# Fitting a nanobody to a DUF503 protein

The site on this DUF503 domain-containing protein, from an Acidimicrobiia bacterium, sets a helix rich in charged and polar side chains beside strands that mix hydrophobic and polar ones. A binder has to cover nonpolar surface while compensating the polar groups it takes away from water.

Target sequence: MDARALEVGLRLSNVHSLKAKRSVVRHVITDLHKAFPHIGIAEVDHQDQWQRATLGLALVAQRPGMLDRVTQEITRFLDRRPDVELLSIAAAYLDPEA

Starting nanobody (VHH) sequence: QVQLQESGGGLVQAGGSLRLSCAASERISRLFILGWFRQGPGKEREFAAAISWPGDRTYYADSVKGRFTISRDNDKNTVYLQMNSLKPDDTAVYYCAASHTFYYRLRDSPENYDYWGQGTQVTVSS

Computed backbone of the complex, before any changes:
């Protein structure tokens, strides 16, 4: 069993209130859960900024390479969205062999 | 402790080609960005090219665009820099660099790369 944490930095350039930001972030999280029903998702930083959001994602897989595939799919999913811009993506892993 | 080892440097005449290799000590899928920087005599390191693992995107400095091609082989944990149409101004020590964090707009900044190779010399004679 392997686990990976992703930290994803996003920009929300057309957002002008915290309420508007929270709505966009909620929709992104909902769409991620629909597309990847087994990942854990939380906003983990920048909660008080209108144009930034940081999402923490938790991925678990049983086979080598499945974490890699899901990571690539999540990245493409976010990159195709018009409502957010990817600023950064970082991996931390909880692989016992790491 | 990611280790990066460059190879493939040497002396070449202007107009020639070289291919640099960078072997990584861990899976490239854990290195979200790998790139090449170069440092000419008396200059600061400057960005040449990078390849992201997420999204499989490539990036080039304007000075090398169209002449250099970055690619990777995940099975060999190796990134390549194919350098064509070399000019004397390309003479530099070329460094491989990598990080677990990919900053989409700041990929050309050396401070955003955590791991560095020892460098390989490329000399282009006129």
């Amino acid at each position: 069993m392997d686990a990976r944490a992703l930290e994803v930095g996003l920009r929300l350039s057309n957002v002008h209130s915290l309420k508007a930001k929270r709505s966009v972030v909620r929709h992104v999280i909902t769409d991620l859960h629909k597309a990847f029903p087994h990942i854990g998702i939380a906003e983990v930083d920048h909660q008080d900024q209108w144009q930034r959001a940081t999402l923490g994602l938790a991925l678990v897989a049983q086979r080598p390479g499945m974490l890699d595939r899901v990571t690539q799919e999540i990245t493409r999913f976010l990159d195709r969205r018009p409502d957010v811009e990817l600023l950064s993506i970082a991996a931390a892993y909880l692989d016992p062999e790491a | 402790q990611v280790q990066l080892q460059e190879s493939g440097g040497g002396l070449v005449q202007a107009g020639g080609s070289l291919r640099l290799s960078c072997a990584a000590s861990e899976r490239i899928s854990r290195l979200f960005i790998l790139g090449w920087f170069r440092q000419g005599p008396g200059k600061e390191r400057e960005f040449a090219a990078a390849i992201s693992w997420p999204g499989d995107r490539t990036y080039y400095a304007d000075s090398v665009k169209g002449r250099f091609t970055i690619s990777r082989d995940n099975d060999k944990n190796t990134v390549y820099l194919q350098m064509n149409s070399l000019k004397p101004d390309d003479t530099a020590v070329y460094y491989c660099a990598a990080s677990h964090t990919f900053y989409y707009r700041l990929r050309d900044s050396p401070e955003n790369y955590d791991y560095w190779g020892q460098g390989t010399q490329v000399t282009v004679s006129s």

All structures and binding outcomes here come from prediction, not measurement. Residues are numbered sequentially along each chain, not by an antibody scheme. Every mutation is in the binder, and each trial is built on and compared with the best design so far.

## The helix and its neighbouring strand

Problem 1. Is binding to the target worse or better with Trp53Tyr and Phe102Val?

Solution. Better, by prediction, and both mutations are kept. Tyr53 preserves the tryptophan's contacts with target Asp68 and Gln72 but leaves Thr71. Val102, like phenylalanine, rests against target Ile89 and hydrogen-bonds to its backbone. Binder Asp56 gains a hydrogen bond to target Gln72 and a salt bridge to Arg76, which may explain the improvement.

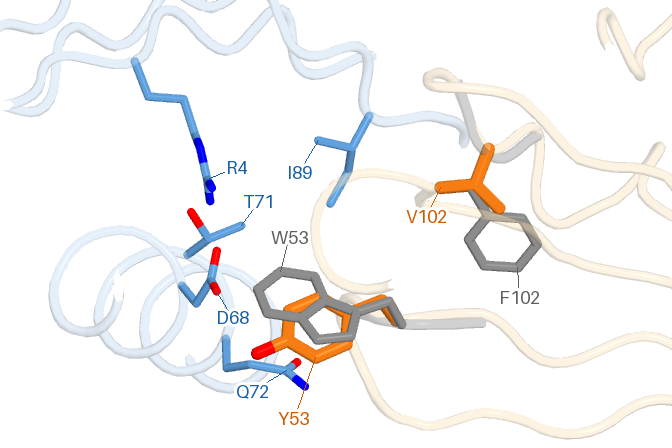
Trp53Tyr and Phe102Val near target Asp68, Gln72 and Ile89, with old side chains gray, new ones orange and target residues blue. Only one of the repeated predictions is pictured each time, with dashes for its possible hydrogen bonds; the text counts only contacts that most of the models share.

Problem 2. Could Ser29Phe, Arg30Leu and Tyr53His strengthen binding?

Solution. No, they are predicted to weaken it. Phe29 trades serine's hydrogen bond to target Asp68 for packing, and Leu30 cannot form arginine's salt bridge to target Asp95. His53 hydrogen-bonds to target Asp68 but leaves Gln72. The polar losses probably outweigh that new bond.

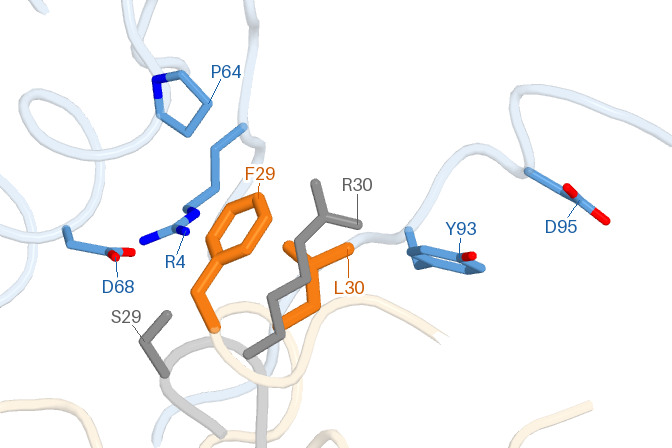
Ser29Phe and Arg30Leu near target Arg4, Asp68, Tyr93 and Asp95.

Problem 3. Do Ser29Pro and Tyr104Ser make the nanobody bind better?

Solution. No, predicted binding is far worse, and no reliable complex emerges. Binder Tyr104 lies across target residues Leu86 to Ile89, a stretch serine is too small to cover. Proline removes the hydroxyl available to target Asp68. Either loss could matter.

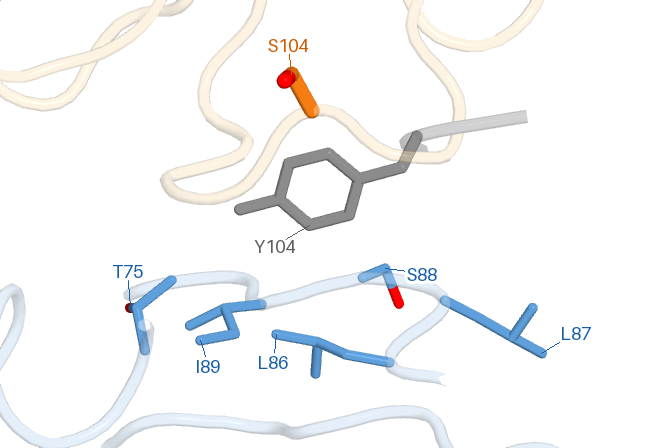
Tyr104Ser beside target Leu86, Leu87, Ser88 and Ile89.

Problem 4. Is complex formation favoured or disfavoured by Ser29Lys, Arg57Gly and Arg105Glu?

Solution. Strongly disfavoured in the model, which cannot place the binder with confidence. Binder Ser29, Arg57 and Arg105 pair with target Asp68, Asp79 and Glu85, respectively. Removing both arginines, and putting an acid opposite target Glu85, plausibly spoils the charge match.

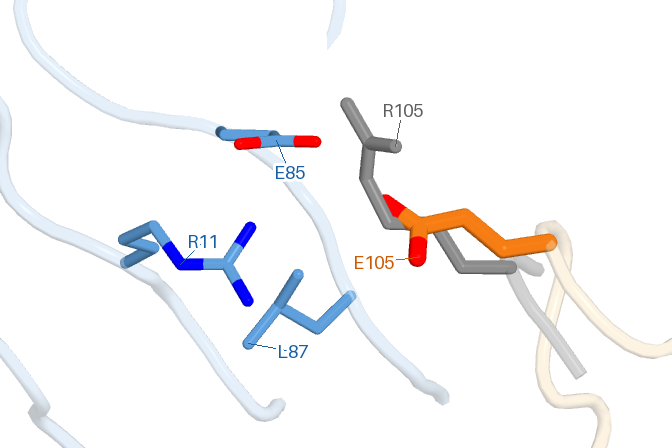
Arg105Glu near target Arg11, Glu85 and Leu87.

## CDR2 and the surrounding contacts

Problem 5. Is binding worse or better with Ser29His and Asp56Tyr?

Solution. Worse, the prediction says. His29 loses the hydrogen bond to target Asp68. Tyr56 leans on target Gln72, whereas aspartate hydrogen-bonds to it and pairs with Arg76. Here, added bulk seems a poor exchange for polar bonds.

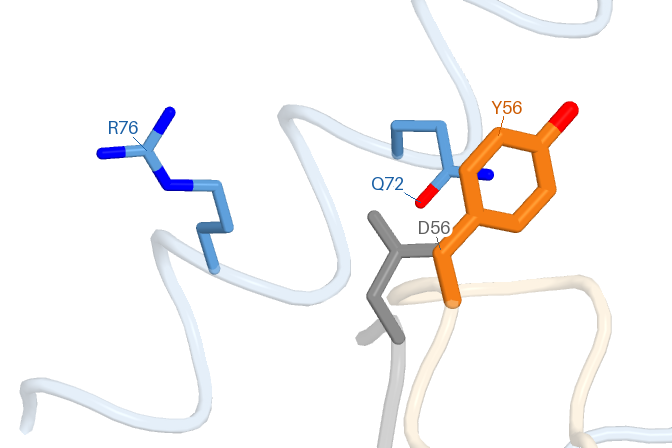
Asp56Tyr beside target Gln72 and Arg76.

Problem 6. Could Gly55Ser and Arg105Phe boost affinity?

Solution. No, computed affinity falls. Ser55 loses glycine's backbone hydrogen bond to target Gln72 and only grazes Thr75. Phe105 still meets target Glu85 and Leu87 but forms no salt bridge, so each mutation gives up a polar contact.

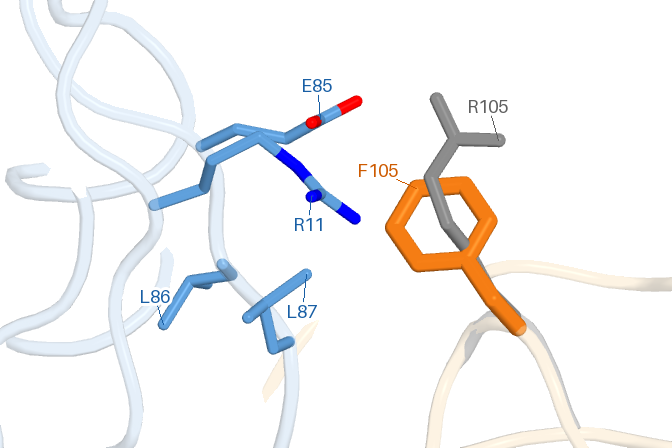
Arg105Phe near target Arg11, Glu85 and Leu87.

Problem 7. Do Tyr53His, Arg57Asn and Tyr103Ser improve binding?

Solution. No, modelled binding drops sharply, leaving no dependable structure. The replaced residues contact target Asp68 and Gln72, Asp79, and Ser88, respectively. As in trial 4, the salt bridge from binder Arg57 is removed, though neither trial isolates its role.

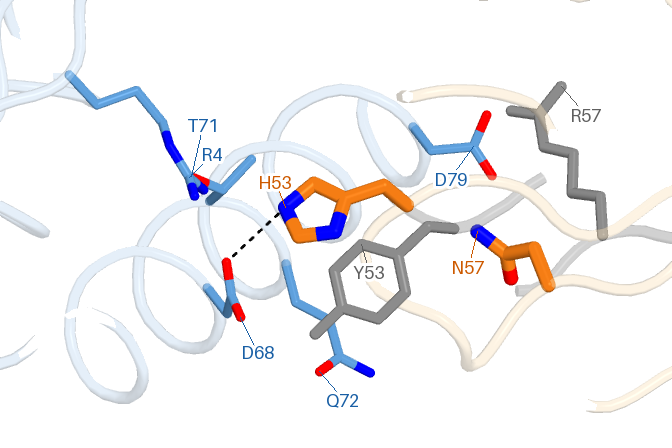
Tyr53His and Arg57Asn near target Asp68, Gln72 and Asp79.

Problem 8. Is association favoured or disfavoured by Arg27Ser, Pro54Arg and Asp56Phe?

Solution. Heavily disfavoured by prediction, with the binder's placement uncertain. The mutations remove the salt-bridge partners of target Asp68 and Arg76. They also replace a compact proline, seated against target Thr75 and Ile89, with a long cation that may not fit.

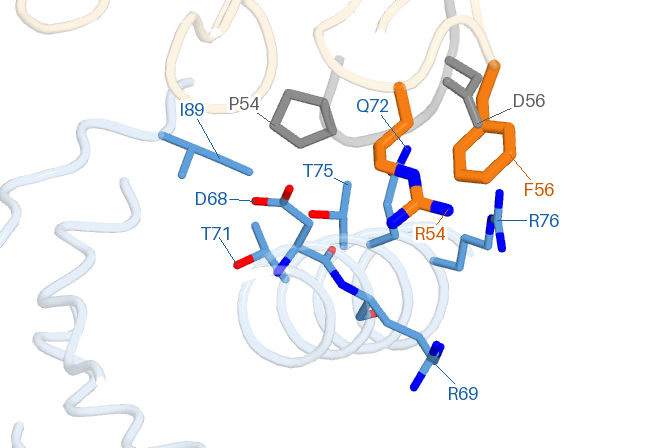
Pro54Arg and Asp56Phe, laid onto the earlier design's pose, near target Gln72, Thr75, Arg76 and Ile89.

Problem 9. Is binding worse or better with Gly55Leu and Tyr104Phe?

Solution. Better in the model, and both are carried forward. Leu55 exchanges a backbone hydrogen bond to target Gln72 for packing against Thr75, Arg76 and Asp79; even charged residues offer carbon surface. Phe104 retains tyrosine's packing and its backbone bond to target Leu87, so the hydroxyl looks dispensable. Binder Asp56 loses both polar contacts, a cost the new packing may cover.

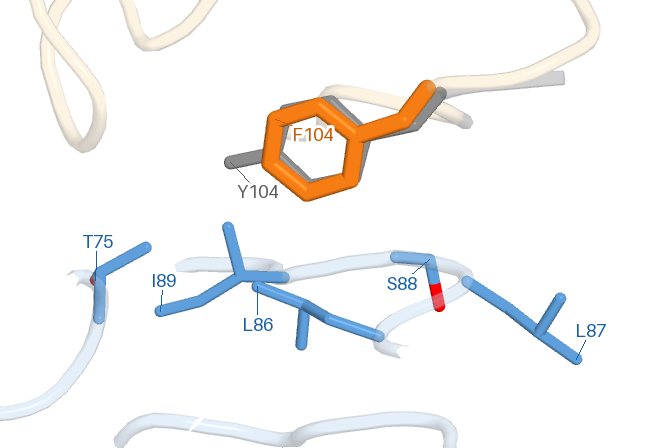
Tyr104Phe beside target Leu86, Leu87, Ser88 and Ile89.

## Around target Tyr93 and Asp68

Problem 10. Could Tyr53Ile, His100Tyr and Arg107Thr tighten binding?

Solution. Yes, they are expected to, and all three stay. Tyr100 keeps histidine's backbone bond to target Ala91 and its packing against Tyr93, while binder Arg30 gains a backbone hydrogen bond to that same target tyrosine. Ile53 hardly reaches target Gln72, and position 107 has no lasting contact before or after. The larger ring at 100 may help, but the contacts leave the cause open.

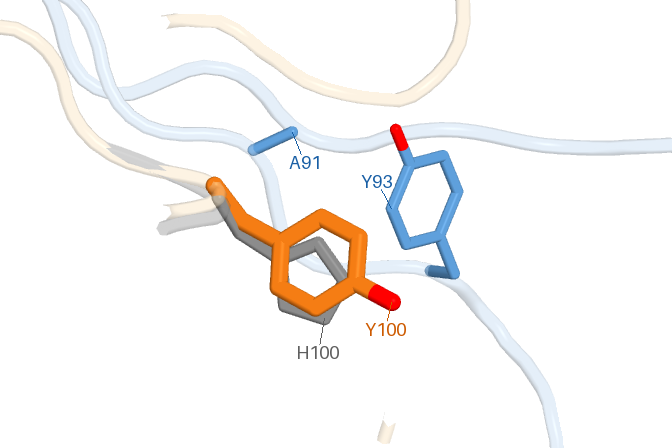
His100Tyr beside target Ala91 and Tyr93.

Problem 11. Do Asp56Thr and Tyr100Gly make the nanobody bind better?

Solution. No, predicted binding goes down. Position 56 makes no stable contact either way. Gly100 keeps the backbone bond to target Ala91 but has no ring to lay against Tyr93, and binder Arg30 loses its backbone bond there. The missing ring is the likelier cause.

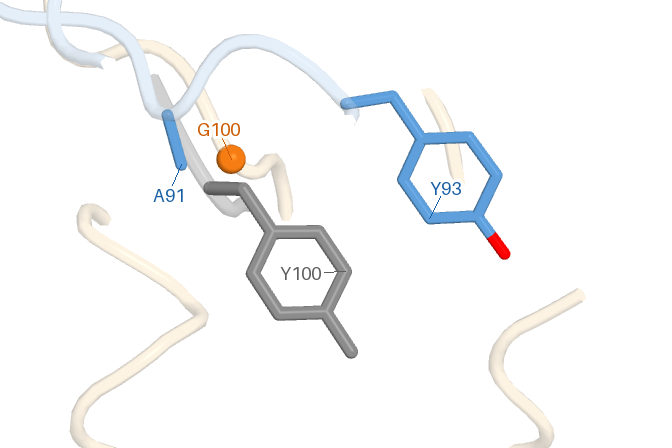
Tyr100Gly beside target Ala91 and Tyr93.

Problem 12. Is complex formation favoured or disfavoured by Ser29Gly and Ile53Tyr?

Solution. Neither; the prediction is about level, and the best design so far stands. Gly29 loses the hydrogen bond to target Asp68, while Tyr53 restores packing against target Asp68 and Gln72 and a backbone bond to the latter. The effects may cancel, or both may be small.

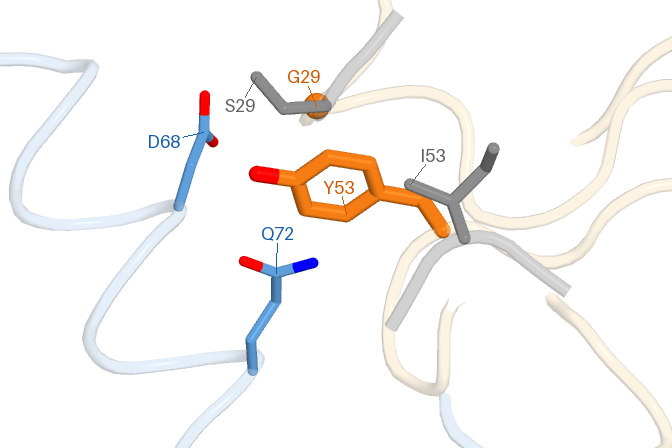
Ser29Gly and Ile53Tyr near target Asp68 and Gln72.

Problem 13. Is binding worse or better with Ser29Asp and Tyr100Arg?

Solution. Worse, as computed. Asp29 puts a negative charge beside target Asp68 in place of a hydrogen bond. Arg100 keeps the backbone bond to target Ala91 but, like glycine, misses Tyr93. Repulsion and lost packing may both contribute.

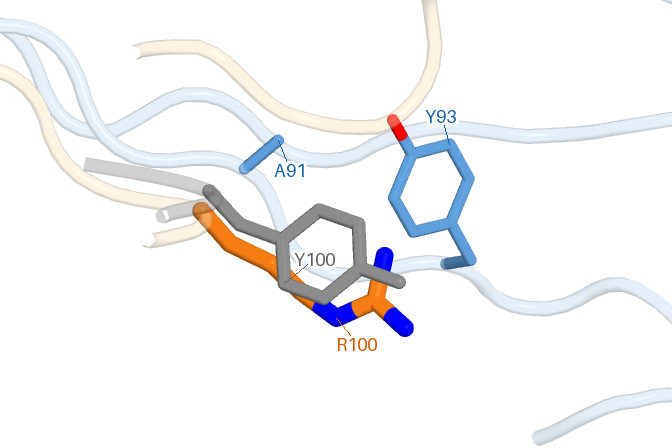
Tyr100Arg beside target Ala91 and Tyr93.

## Around target Ser88 and Asp79

Problem 14. Could Arg30Tyr, Leu55Ile and Tyr103Arg raise affinity?

Solution. No, predicted affinity declines. Tyr30 loses arginine's hold on target Tyr93, and Arg103 only brushes target Ser88, where tyrosine packs. Ile55 touches the same helix residues as leucine, making it the least likely cause.

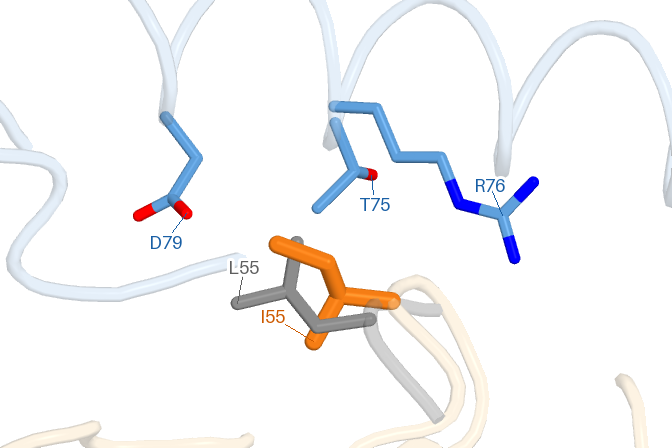
Leu55Ile beside target Thr75, Arg76 and Asp79.

Problem 15. Do Tyr103Thr and Phe104Asn improve binding?

Solution. No, it is predicted to be far worse, with no trustworthy binding geometry. Smaller polar side chains replace rings that cover target Leu86 to Ile89. Together with trial 3, this suggests that the strand needs broad nonpolar cover.

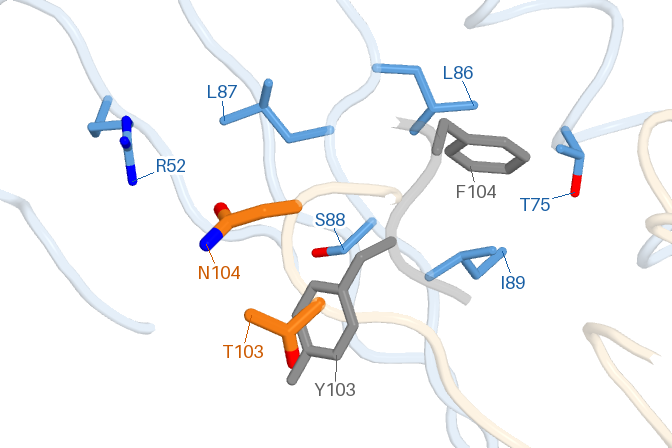
Tyr103Thr and Phe104Asn, laid onto the earlier design's pose, near target Leu86, Leu87, Ser88 and Ile89.

Problem 16. Is association favoured or disfavoured by Ser29Tyr, Leu55Arg and Tyr103Leu?

Solution. Strongly disfavoured in the model, which settles on no convincing complex. Tyr29 may crowd target Asp68, Arg55 may repel target Arg76, and Leu103 removes the ring lying on target Ser88. Their shares cannot be separated.

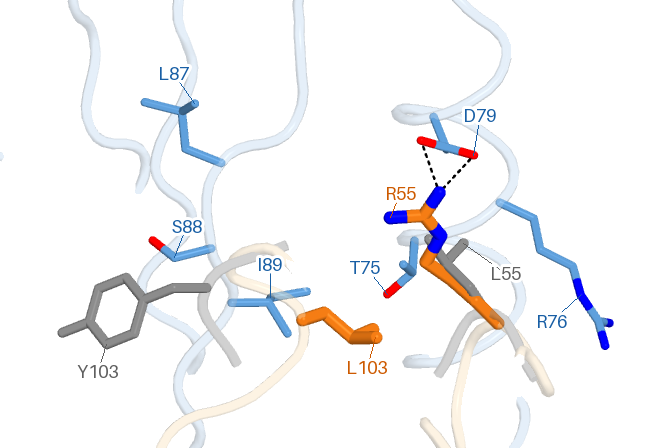
Leu55Arg and Tyr103Leu, laid onto the earlier design's pose, near target Arg76, Asp79 and Ser88.

## The whole interface

The best design overall comes from trial 10. Relative to the start it carries Trp53Ile, Gly55Leu, His100Tyr, Phe102Val, Tyr104Phe and Arg107Thr. It is predicted to bind far better, through a confidently modelled interface.

Final sequence: QVQLQESGGGLVQAGGSLRLSCAASERISRLFILGWFRQGPGKEREFAAAISIPLDRTYYADSVKGRFTISRDNDKNTVYLQMNSLKPDDTAVYYCAASYTVYFRLTDSPENYDYWGQGTQVTVSS

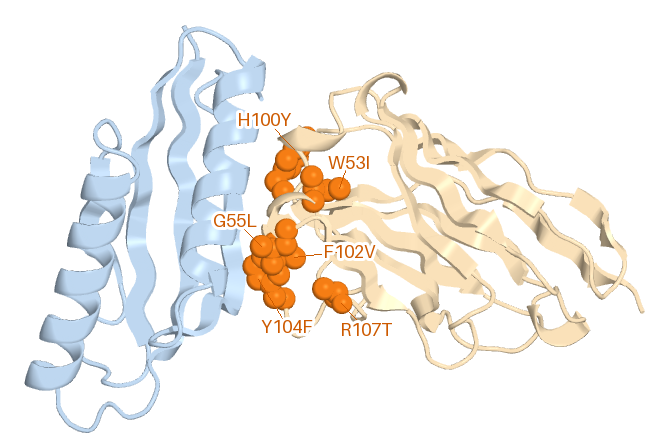
The final complex, with the target pale blue, the binder pale orange and side chains that differ from the start as orange spheres.

The predictions favour a CDR3 whose backbone at positions 100, 102 and 104 pairs with target Ala91, Ile89 and Leu87. They favour aromatic rings at binder positions 100, 103 and 104, while valine suffices at 102 and Phe32 adds nonpolar cover. Along the helix, the preferred binder has Ser29 bonded to target Asp68, proline at 54 and leucine at 55; position 53 can hold isoleucine or tyrosine. Binder Arg27, Arg57 and Arg105 meet target Asp68, Asp79 and Glu85, and binder Arg30 lies against target Tyr93.

The predictions disfavour removing those arginines, placing acids opposite target Asp68 or Glu85, adding bulk at binder position 29, and putting small polar residues at 103 or 104. Because every trial combines mutations, each preference for a single position remains an inference.